Interface swaps in a minibinder designed against a 4Fe-4S ferredoxin-type protein

The target was a 4Fe-4S ferredoxin-type domain-containing protein from unclassified Anaerolineae.

Target sequence: MVVLKGMSAMIQNSKTQIQAVPWVNVALCQACDKCLARSICRSKALVQLDREEPPFVDGSRCYGCDLCIPACPFGAIGLNQ

Starting binder sequence: SPRYYMVAMLRRRIARRLGVSKSNIQFNIDTRNRLVEIALDYRGRSVRVLFMVEDRVTRRWLRMVIRELVRRYRELVREVEAQQ

Structure prediction before any mutation:
Amino acid sequence: MVVLKGMSAMIQNSKTQIQAVPWVNVALCQACDKCLARSICRSKALVQLDREEPPFVDGSRCYGCDLCIPACPFGAIGLNQ
Amino acid sequence: SPRYYMVAMLRRRIARRLGVSKSNIQFNIDTRNRLVEIALDYRGRSVRVLFMVEDRVTRRWLRMVIRELVRRYRELVREVEAQQ
Repeated sequence: MVVLKGMSAMIQNSKTQIQAVPWVNVALCQACDKCLARSICRSKALVQLDREEPPFVDGSRCYGCDLCIPACPFGAIGLNQ
Repeated sequence: SPRYYMVAMLRRRIARRLGVSKSNIQFNIDTRNRLVEIALDYRGRSVRVLFMVEDRVTRRWLRMVIRELVRRYRELVREVEAQQ
């Protein structure tokens, strides 16, 4: 993980990723109109702002249940690594 | 939410600057801790950067985010192409 040093908007060190939340792999995501992973997400942490764009995760809403991971038929959702 | 609109604007501007599709830019955010994580892949390699959002999203902060991500992505592209 890369962190900007010396900028007020940056967190420095290897612990500065958003941990324990799913990550959408855009190479696999089909940007479905009716995203199955979003439909299973009870906390509405998977956010899609526009049709034909992949969703993203708002970790502040995510409880870490990971139900969205098997819900995507394209395997586009996994843990952030 | 103001943070979600920030994501939409960053996605659009980064895509334009790099000539990539908006759908190829990966985001995660954490509005409680004021974090935005942005990633781009190029031929099996990736750039991933974590930014802390200031109390107010300013034009200066936005320009810094866009400039830094553009710089790192272009550096990645150059490194990959130099290996060919």

All structures and all changes in binding came from prediction, not measurement.

1. The first variant combined the binder swaps Tyr4Arg and Phe51Asp, and it ranked far lower than the starting design. Tyr4, in the first helix, had rested against target Val47, Leu49, Phe56 and Asp58 and hydrogen-bonded to Asp58 and Arg61. Binder Phe51, in the third strand, had only grazed target Leu4. The variant could not be placed reliably on the target. Arginine may have suited the hydrophobic patch poorly, or aspartate may have destabilized the binder's sheet, but the effects could not be separated.

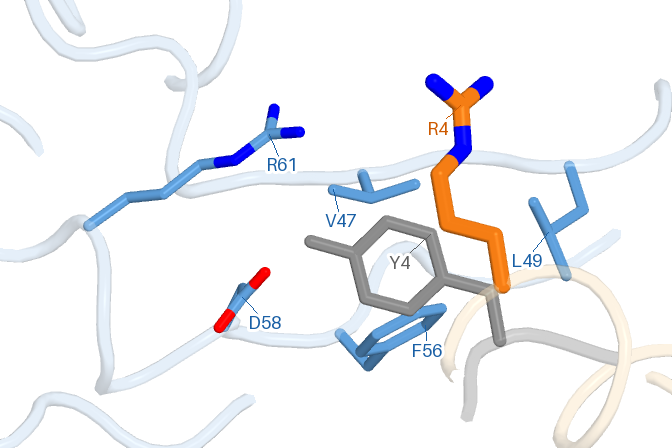
Tyr4Arg is shown with the old side chain in gray, the new one in orange, and target Val47, Leu49, Phe56, Asp58 and Arg61 in blue. Each close-up shows one of several predicted models, with close polar atoms joined by dashes; the description keeps to bonds found in a majority of the models.

2. The single swap Gln26Glu, in the binder's first strand, ranked far worse than the starting design. The glutamine had lain against target Trp23 and Val26 and hydrogen-bonded to the backbone of target Val24. No dependable binding geometry emerged for the variant. Glutamate has nearly the same shape but is charged and lacks a side-chain hydrogen-bond donor, which suggested that the neutral amide mattered here.

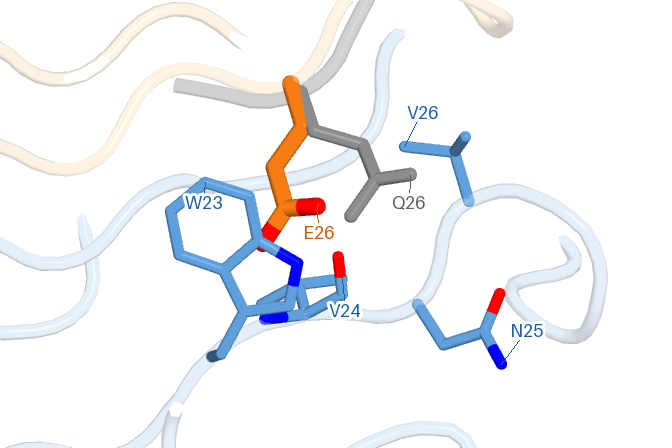
Gln26Glu is shown near target Trp23, Val24, Asn25 and Val26, with the variant overlaid on the earlier design's pose.

3. Phe27Tyr and Arg48Ile together were expected to reduce affinity and were not kept. Binder Tyr27, in the first strand, preserved the phenylalanine's contact with target Phe56, reached Leu49 and hydrogen-bonded to Glu53. In the third strand, binder Arg48 had touched target Trp23 and hydrogen-bonded to Asn80, whereas isoleucine found no lasting partner. The binder also shifted, and its Tyr4 came away from target Val47, Leu49 and Phe56. These losses probably outweighed the gains.

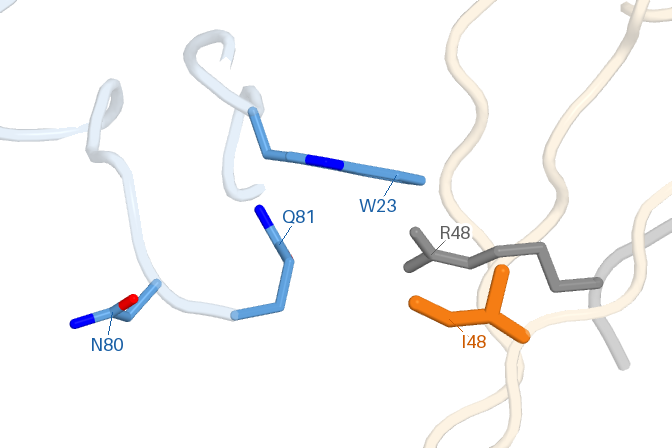
Arg48Ile is shown with target Trp23, Asn80 and Gln81.

4. The variant with Phe27Met and Glu37Ala ranked higher and became the running best. Binder Met27 only brushed target Trp23, Phe56 and Val57, giving up the ring's closer contact with Phe56. In the second strand, binder Ala37 kept the glutamate's contact with target Trp23 and added Met1 and Ile18. The binder moved, and its Thr31 gained a hydrogen bond to target Asp58, while its Gln26 lost the bond to target Val24. A small, uncharged side chain may have fitted better beside target Ile18 and Trp23, although neither swap was tested alone.

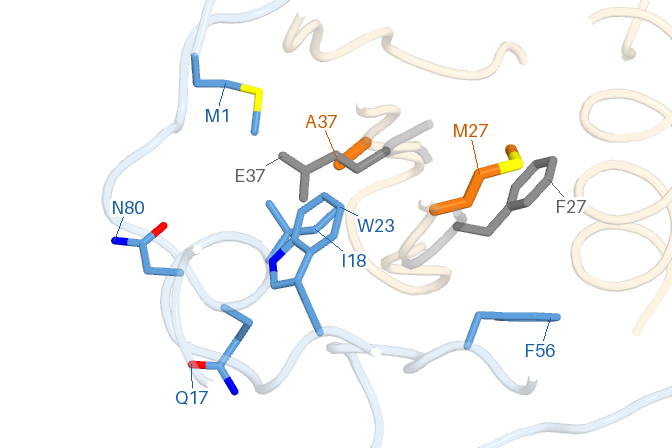
Glu37Ala and Phe27Met are shown with target Met1, Gln17, Ile18, Trp23, Phe56 and Asn80.

5. Met52Leu, in the binder's third strand, ranked about level with the running best and was not carried forward. Methionine had made glancing contact with target Ser8 and Met10, and leucine sat more closely against Ser8. Elsewhere, binder Gln26 gained a hydrogen bond to the backbone of target Val26, and binder Arg48 left target Met1. The two similarly sized hydrophobic residues appeared interchangeable at this peripheral position.

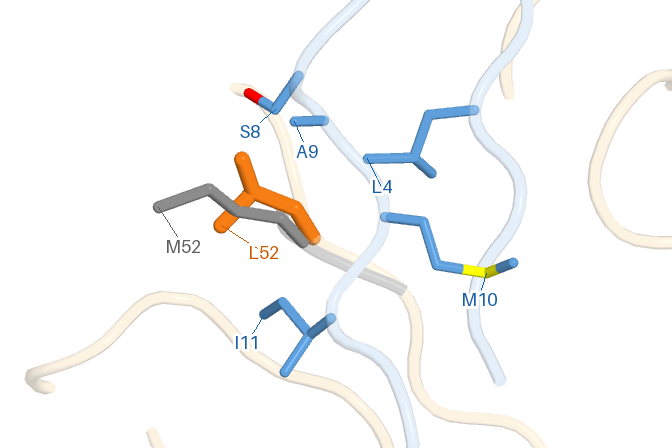
Met52Leu is shown with target Leu4, Ser8, Ala9, Met10 and Ile11.

6. Arg32Leu, in the loop after the binder's first strand, was expected to reduce affinity sharply and was dropped. Arginine had lain against target Ser60 and hydrogen-bonded to its backbone. With leucine, the prediction did not settle on a trustworthy complex. A leucine side chain cannot make that bond, so the loop may have lost a polar anchor.

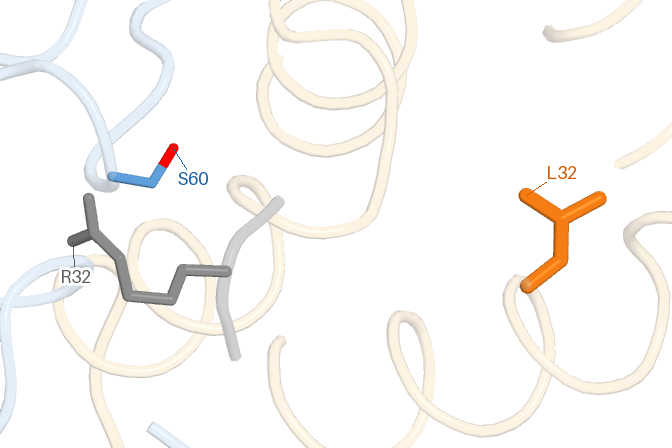
Arg32Leu is shown beside target Ser60, with the variant overlaid on the earlier design's pose.

7. Val20Ile, in the loop before the binder's first strand, ranked better and joined the running best. Neither valine nor isoleucine made persistent contact with the target. Binder Ala8, Ser23 and Gln26 gained contacts with target Glu53, Ala27 and Asn25, respectively, while binder Arg11 and Lys22 lost their salt bridges to Glu53. The larger side chain may have adjusted packing within the binder, but the contacts offered no direct explanation.

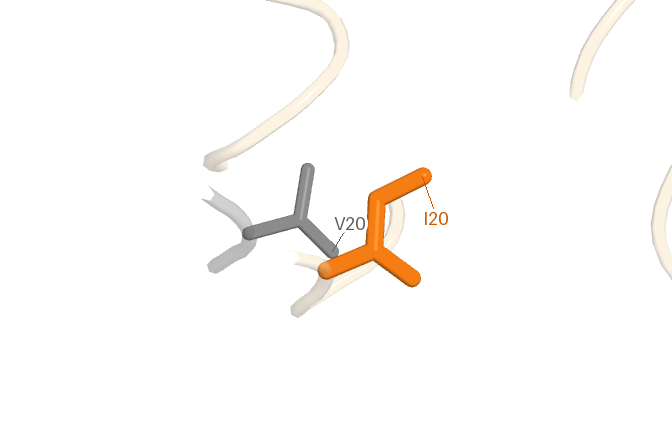
Val20Ile is shown with no target residue near enough to be drawn.

8. Arg11Tyr with Asn28Tyr ranked far lower, leaving the running best unchanged. In the first strand, binder Asn28 had hydrogen-bonded to the backbone of target Pro22 and Val57. Tyrosine spread across target Ile18, Val21, Trp23, Val57 and Gly59 but made neither bond. In the first helix, binder position 11 traded contact with target Pro54 for Glu53. Broader packing apparently could not replace a compact amide bridging two backbone segments, though the helix swap may have contributed.

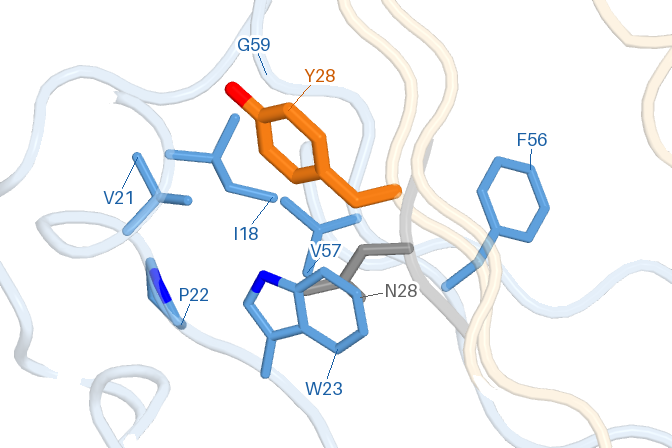
Asn28Tyr is shown with target Ile18, Val21, Pro22, Trp23, Phe56, Val57 and Gly59.

9. The pair Tyr4Phe and Ile25Thr was expected to reduce affinity greatly and was set aside. Binder Phe4 still covered target Val47, Leu49 and Phe56, but without the hydroxyl it lost the hydrogen bonds to Asp58 and Arg61. Binder position 25, in the first strand, only skimmed target Val26 before and after. The missing hydroxyl was a plausible cause, although the more polar threonine could also have weakened the binder's own packing.

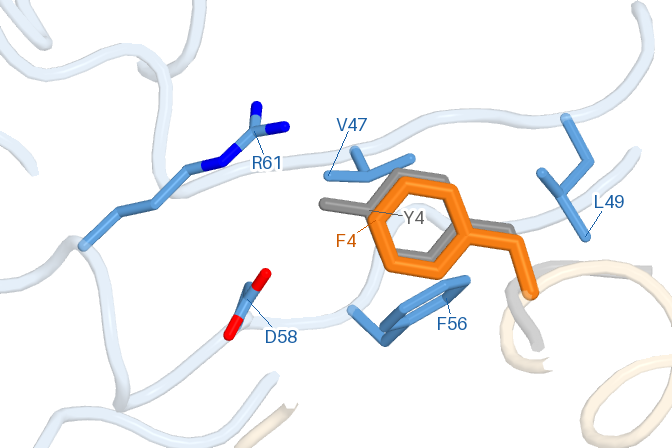
Tyr4Phe is shown with target Val47, Leu49, Phe56, Asp58 and Arg61.

10. A variant carrying Met27Leu and Ala37Glu ranked far worse than the running best and was discarded. Binder Leu27, like methionine, made only faint contact with target Trp23 and Phe56. The restored binder Glu37 met target Ile18 and Trp23, as alanine had, but the binder shifted and its Tyr5, Ala8 and Arg11 lost contact with target Leu49, Glu53 and Pro54, respectively. As in variant 4, a charge beside this nonpolar surface seemed unfavorable, but position 27 had changed both times.

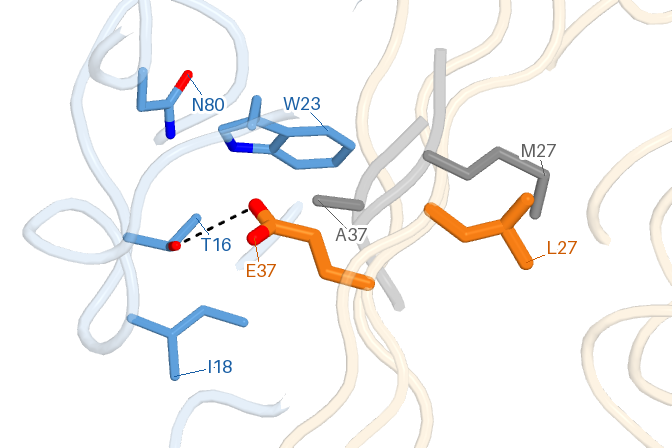
Ala37Glu and Met27Leu are shown with target Thr16, Ile18, Trp23 and Asn80.

11. Val7Asp and Glu54Phe together ranked far lower and were not retained. Binder Val7, in the first helix, had leaned on target Phe56, while binder Glu54 lay in a loop with no consistent target partner. The variant's placement was too uncertain to assign contacts. Putting a carboxylate against an aromatic ring was the more evident liability, though the loop swap could not be excluded.

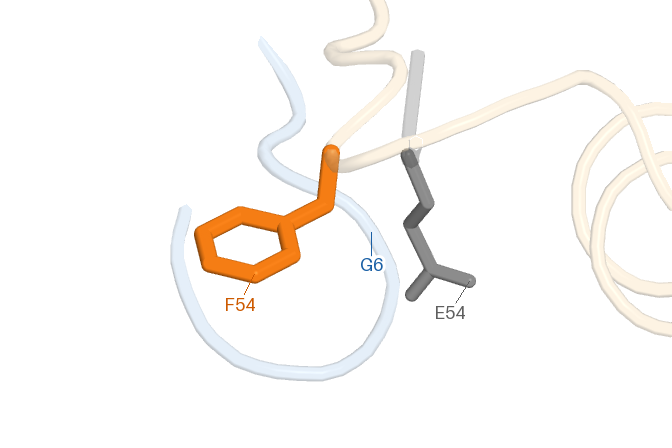
Glu54Phe is shown near target Gly6, with the variant overlaid on the earlier design's pose.

12. Tyr4Leu with Arg72Leu was expected to reduce affinity, and the running best stood. Binder Leu4 kept contact with target Leu49 and Phe56 but lost Val47 and the hydrogen bonds to Asp58 and Arg61. Binder position 72, in the second helix, touched target Val2 with either side chain. Binder Arg32 also let go of target Ser60. Leucine seemed to supply only part of what tyrosine offered, although the milder penalty than in variant 9 cautioned against blaming position 4 alone for either result.

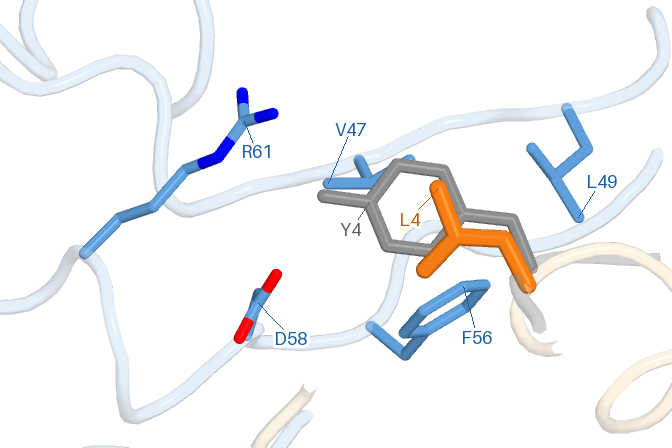
Tyr4Leu is shown with target Val47, Leu49, Phe56, Asp58 and Arg61.

13. The swaps Gln26Ala and Met64Glu ranked worse as a pair and were not kept. Binder Ala26 still touched target Trp23 and Val26, but it lost the glutamine's contact with Asn25 and its hydrogen bond to the Val26 backbone. In the second helix, binder Met64 had met target Met7, whereas glutamate held no contact. Either loss could have mattered, and the first agreed with the role suggested for the amide in variant 2.

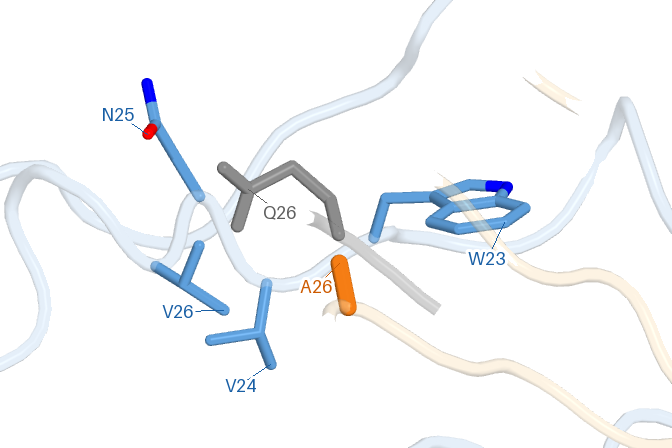
Gln26Ala is shown with target Trp23, Val24, Asn25 and Val26.

14. Tyr5Lys combined with Met52Leu ranked lower and was dropped. Binder Tyr5, in the first helix, had rested on target Leu49, which lysine scarcely reached. Binder Leu52 met target Met7, replacing the methionine's light contacts with Leu4 and Gly6. Because Met52Leu alone had been neutral on an earlier running best, exchanging the aromatic ring for a charge beside target Leu49 was the likelier cause.

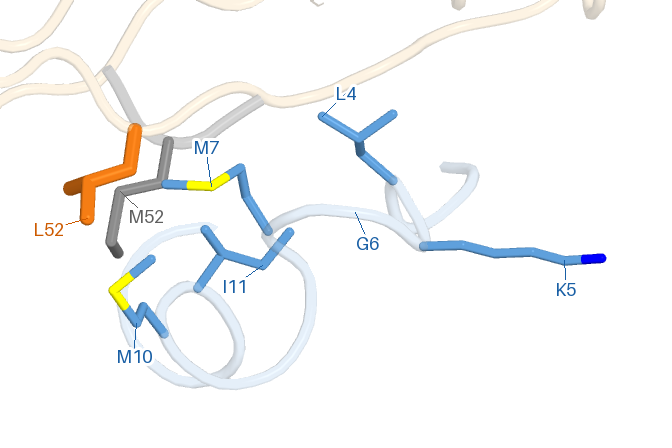
Met52Leu is shown with target Leu4, Lys5, Gly6, Met7, Met10 and Ile11.

15. Val7Leu and Glu68Leu were together expected to reduce affinity substantially, and neither was adopted. Binder Leu7 touched target Phe56 as valine had. In the second helix, binder Leu68 reached target Val2 and Leu4, where glutamate had made no lasting contact. However, binder Ala8 parted from target Glu53, and binder Ala39 from target Trp23. Extra bulk at position 7 may have disturbed the central fit, but the contacts did not clearly account for so large a drop.

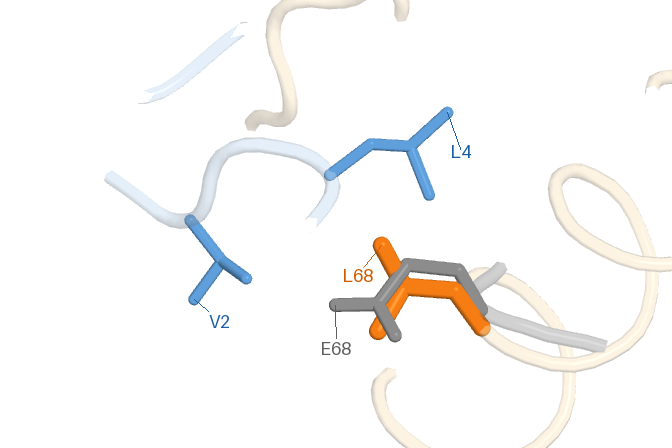
Glu68Leu is shown with target Val2 and Leu4.

16. The variant with Arg3Leu and Met27Phe ranked worse, so the running best remained. Binder position 3, in the first helix, had no regular target partner in either form, and binder Phe27 grazed target Trp23, Phe56 and Val57 much as methionine had. The first helix nevertheless lost the same contacts with target Leu49, Glu53 and Pro54 as in variant 10. Flexible methionine may have seated that helix better, although the swap at position 3 could have played a part.

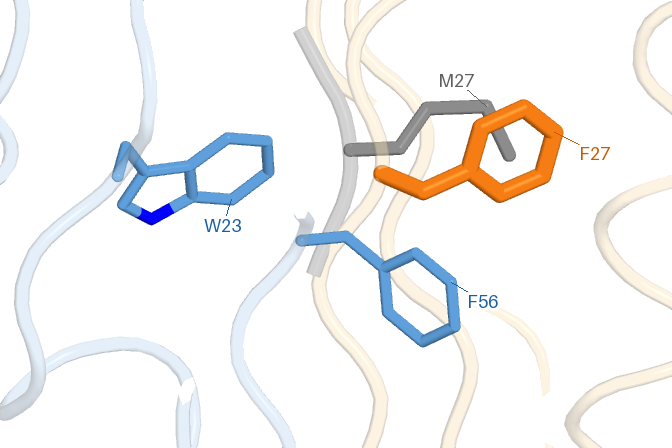
Met27Phe is shown with target Trp23 and Phe56.

17. Met52Pro with Val70Ala was expected to enhance affinity, and the variant became the running best. Binder Met52 had brushed target Leu4 and Gly6, whereas proline made no sustained contact. Binder position 70, in the second helix, had none before or after. Elsewhere, binder Arg11 reached target Val26 and regained its salt bridge to Glu53, while binder Ser23 left target Val26. The benefit was probably indirect and could not be assigned to either swap.

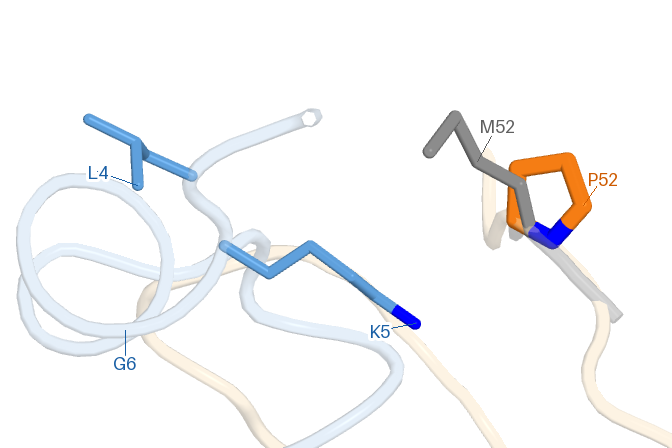
Met52Pro is shown with target Leu4, Lys5 and Gly6.

Variant 17 was the best design overall. It carried Val20Ile, Phe27Met, Glu37Ala, Met52Pro and Val70Ala, ranked far higher than the starting design, and had a confidently predicted interface.

Final binder sequence: SPRYYMVAMLRRRIARRLGISKSNIQMNIDTRNRLVAIALDYRGRSVRVLFPVEDRVTRRWLRMVIRELARRYRELVREVEAQQ

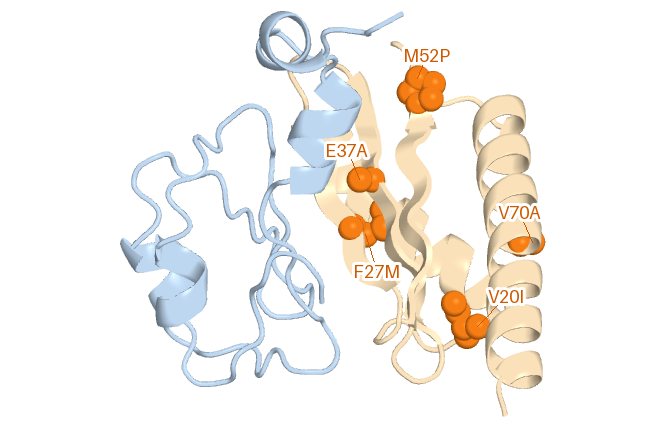
The whole final complex is shown with the target in pale blue, the binder in pale orange, and side chains that differ from the start as orange spheres.

The predictions favored a binder whose first strand and following loop hydrogen-bonded along the target. Binder Ile29 paired its backbone with target Val57 and Gly59, the amide of binder Gln26 bonded to the backbone of target Val26, and that of binder Asn28 to the backbone of target Pro22 and Val57. Binder Thr31 and Arg32 continued this polar network around target Asp58 and Ser60. Beside it, the predictions favored tyrosine at binder position 4, covering target Val47, Leu49 and Phe56 while bonding to Asp58, and a compact valine at binder position 7. Against target Ile18 and Trp23, they favored a small, neutral residue at binder position 37, accompanied by methionine at 27, with binder Arg48 reaching target Trp23 and Asn80.

The predictions disfavored variants that put a charge at binder positions 4, 5, 7, 26 or 37, removed the hydrogen-bonding groups at 4, 26, 28, 32 or 48, or enlarged position 7. Of these swaps, only Gln26Glu and Arg32Leu were tested alone. Added salt bridges to target Glu53 and extra hydrophobic contact near the target's N-terminus did not rescue such variants. The favored designs kept the central hydrogen-bonding side chains, and apart from Ala37, their new residues made little or no direct contact with the target.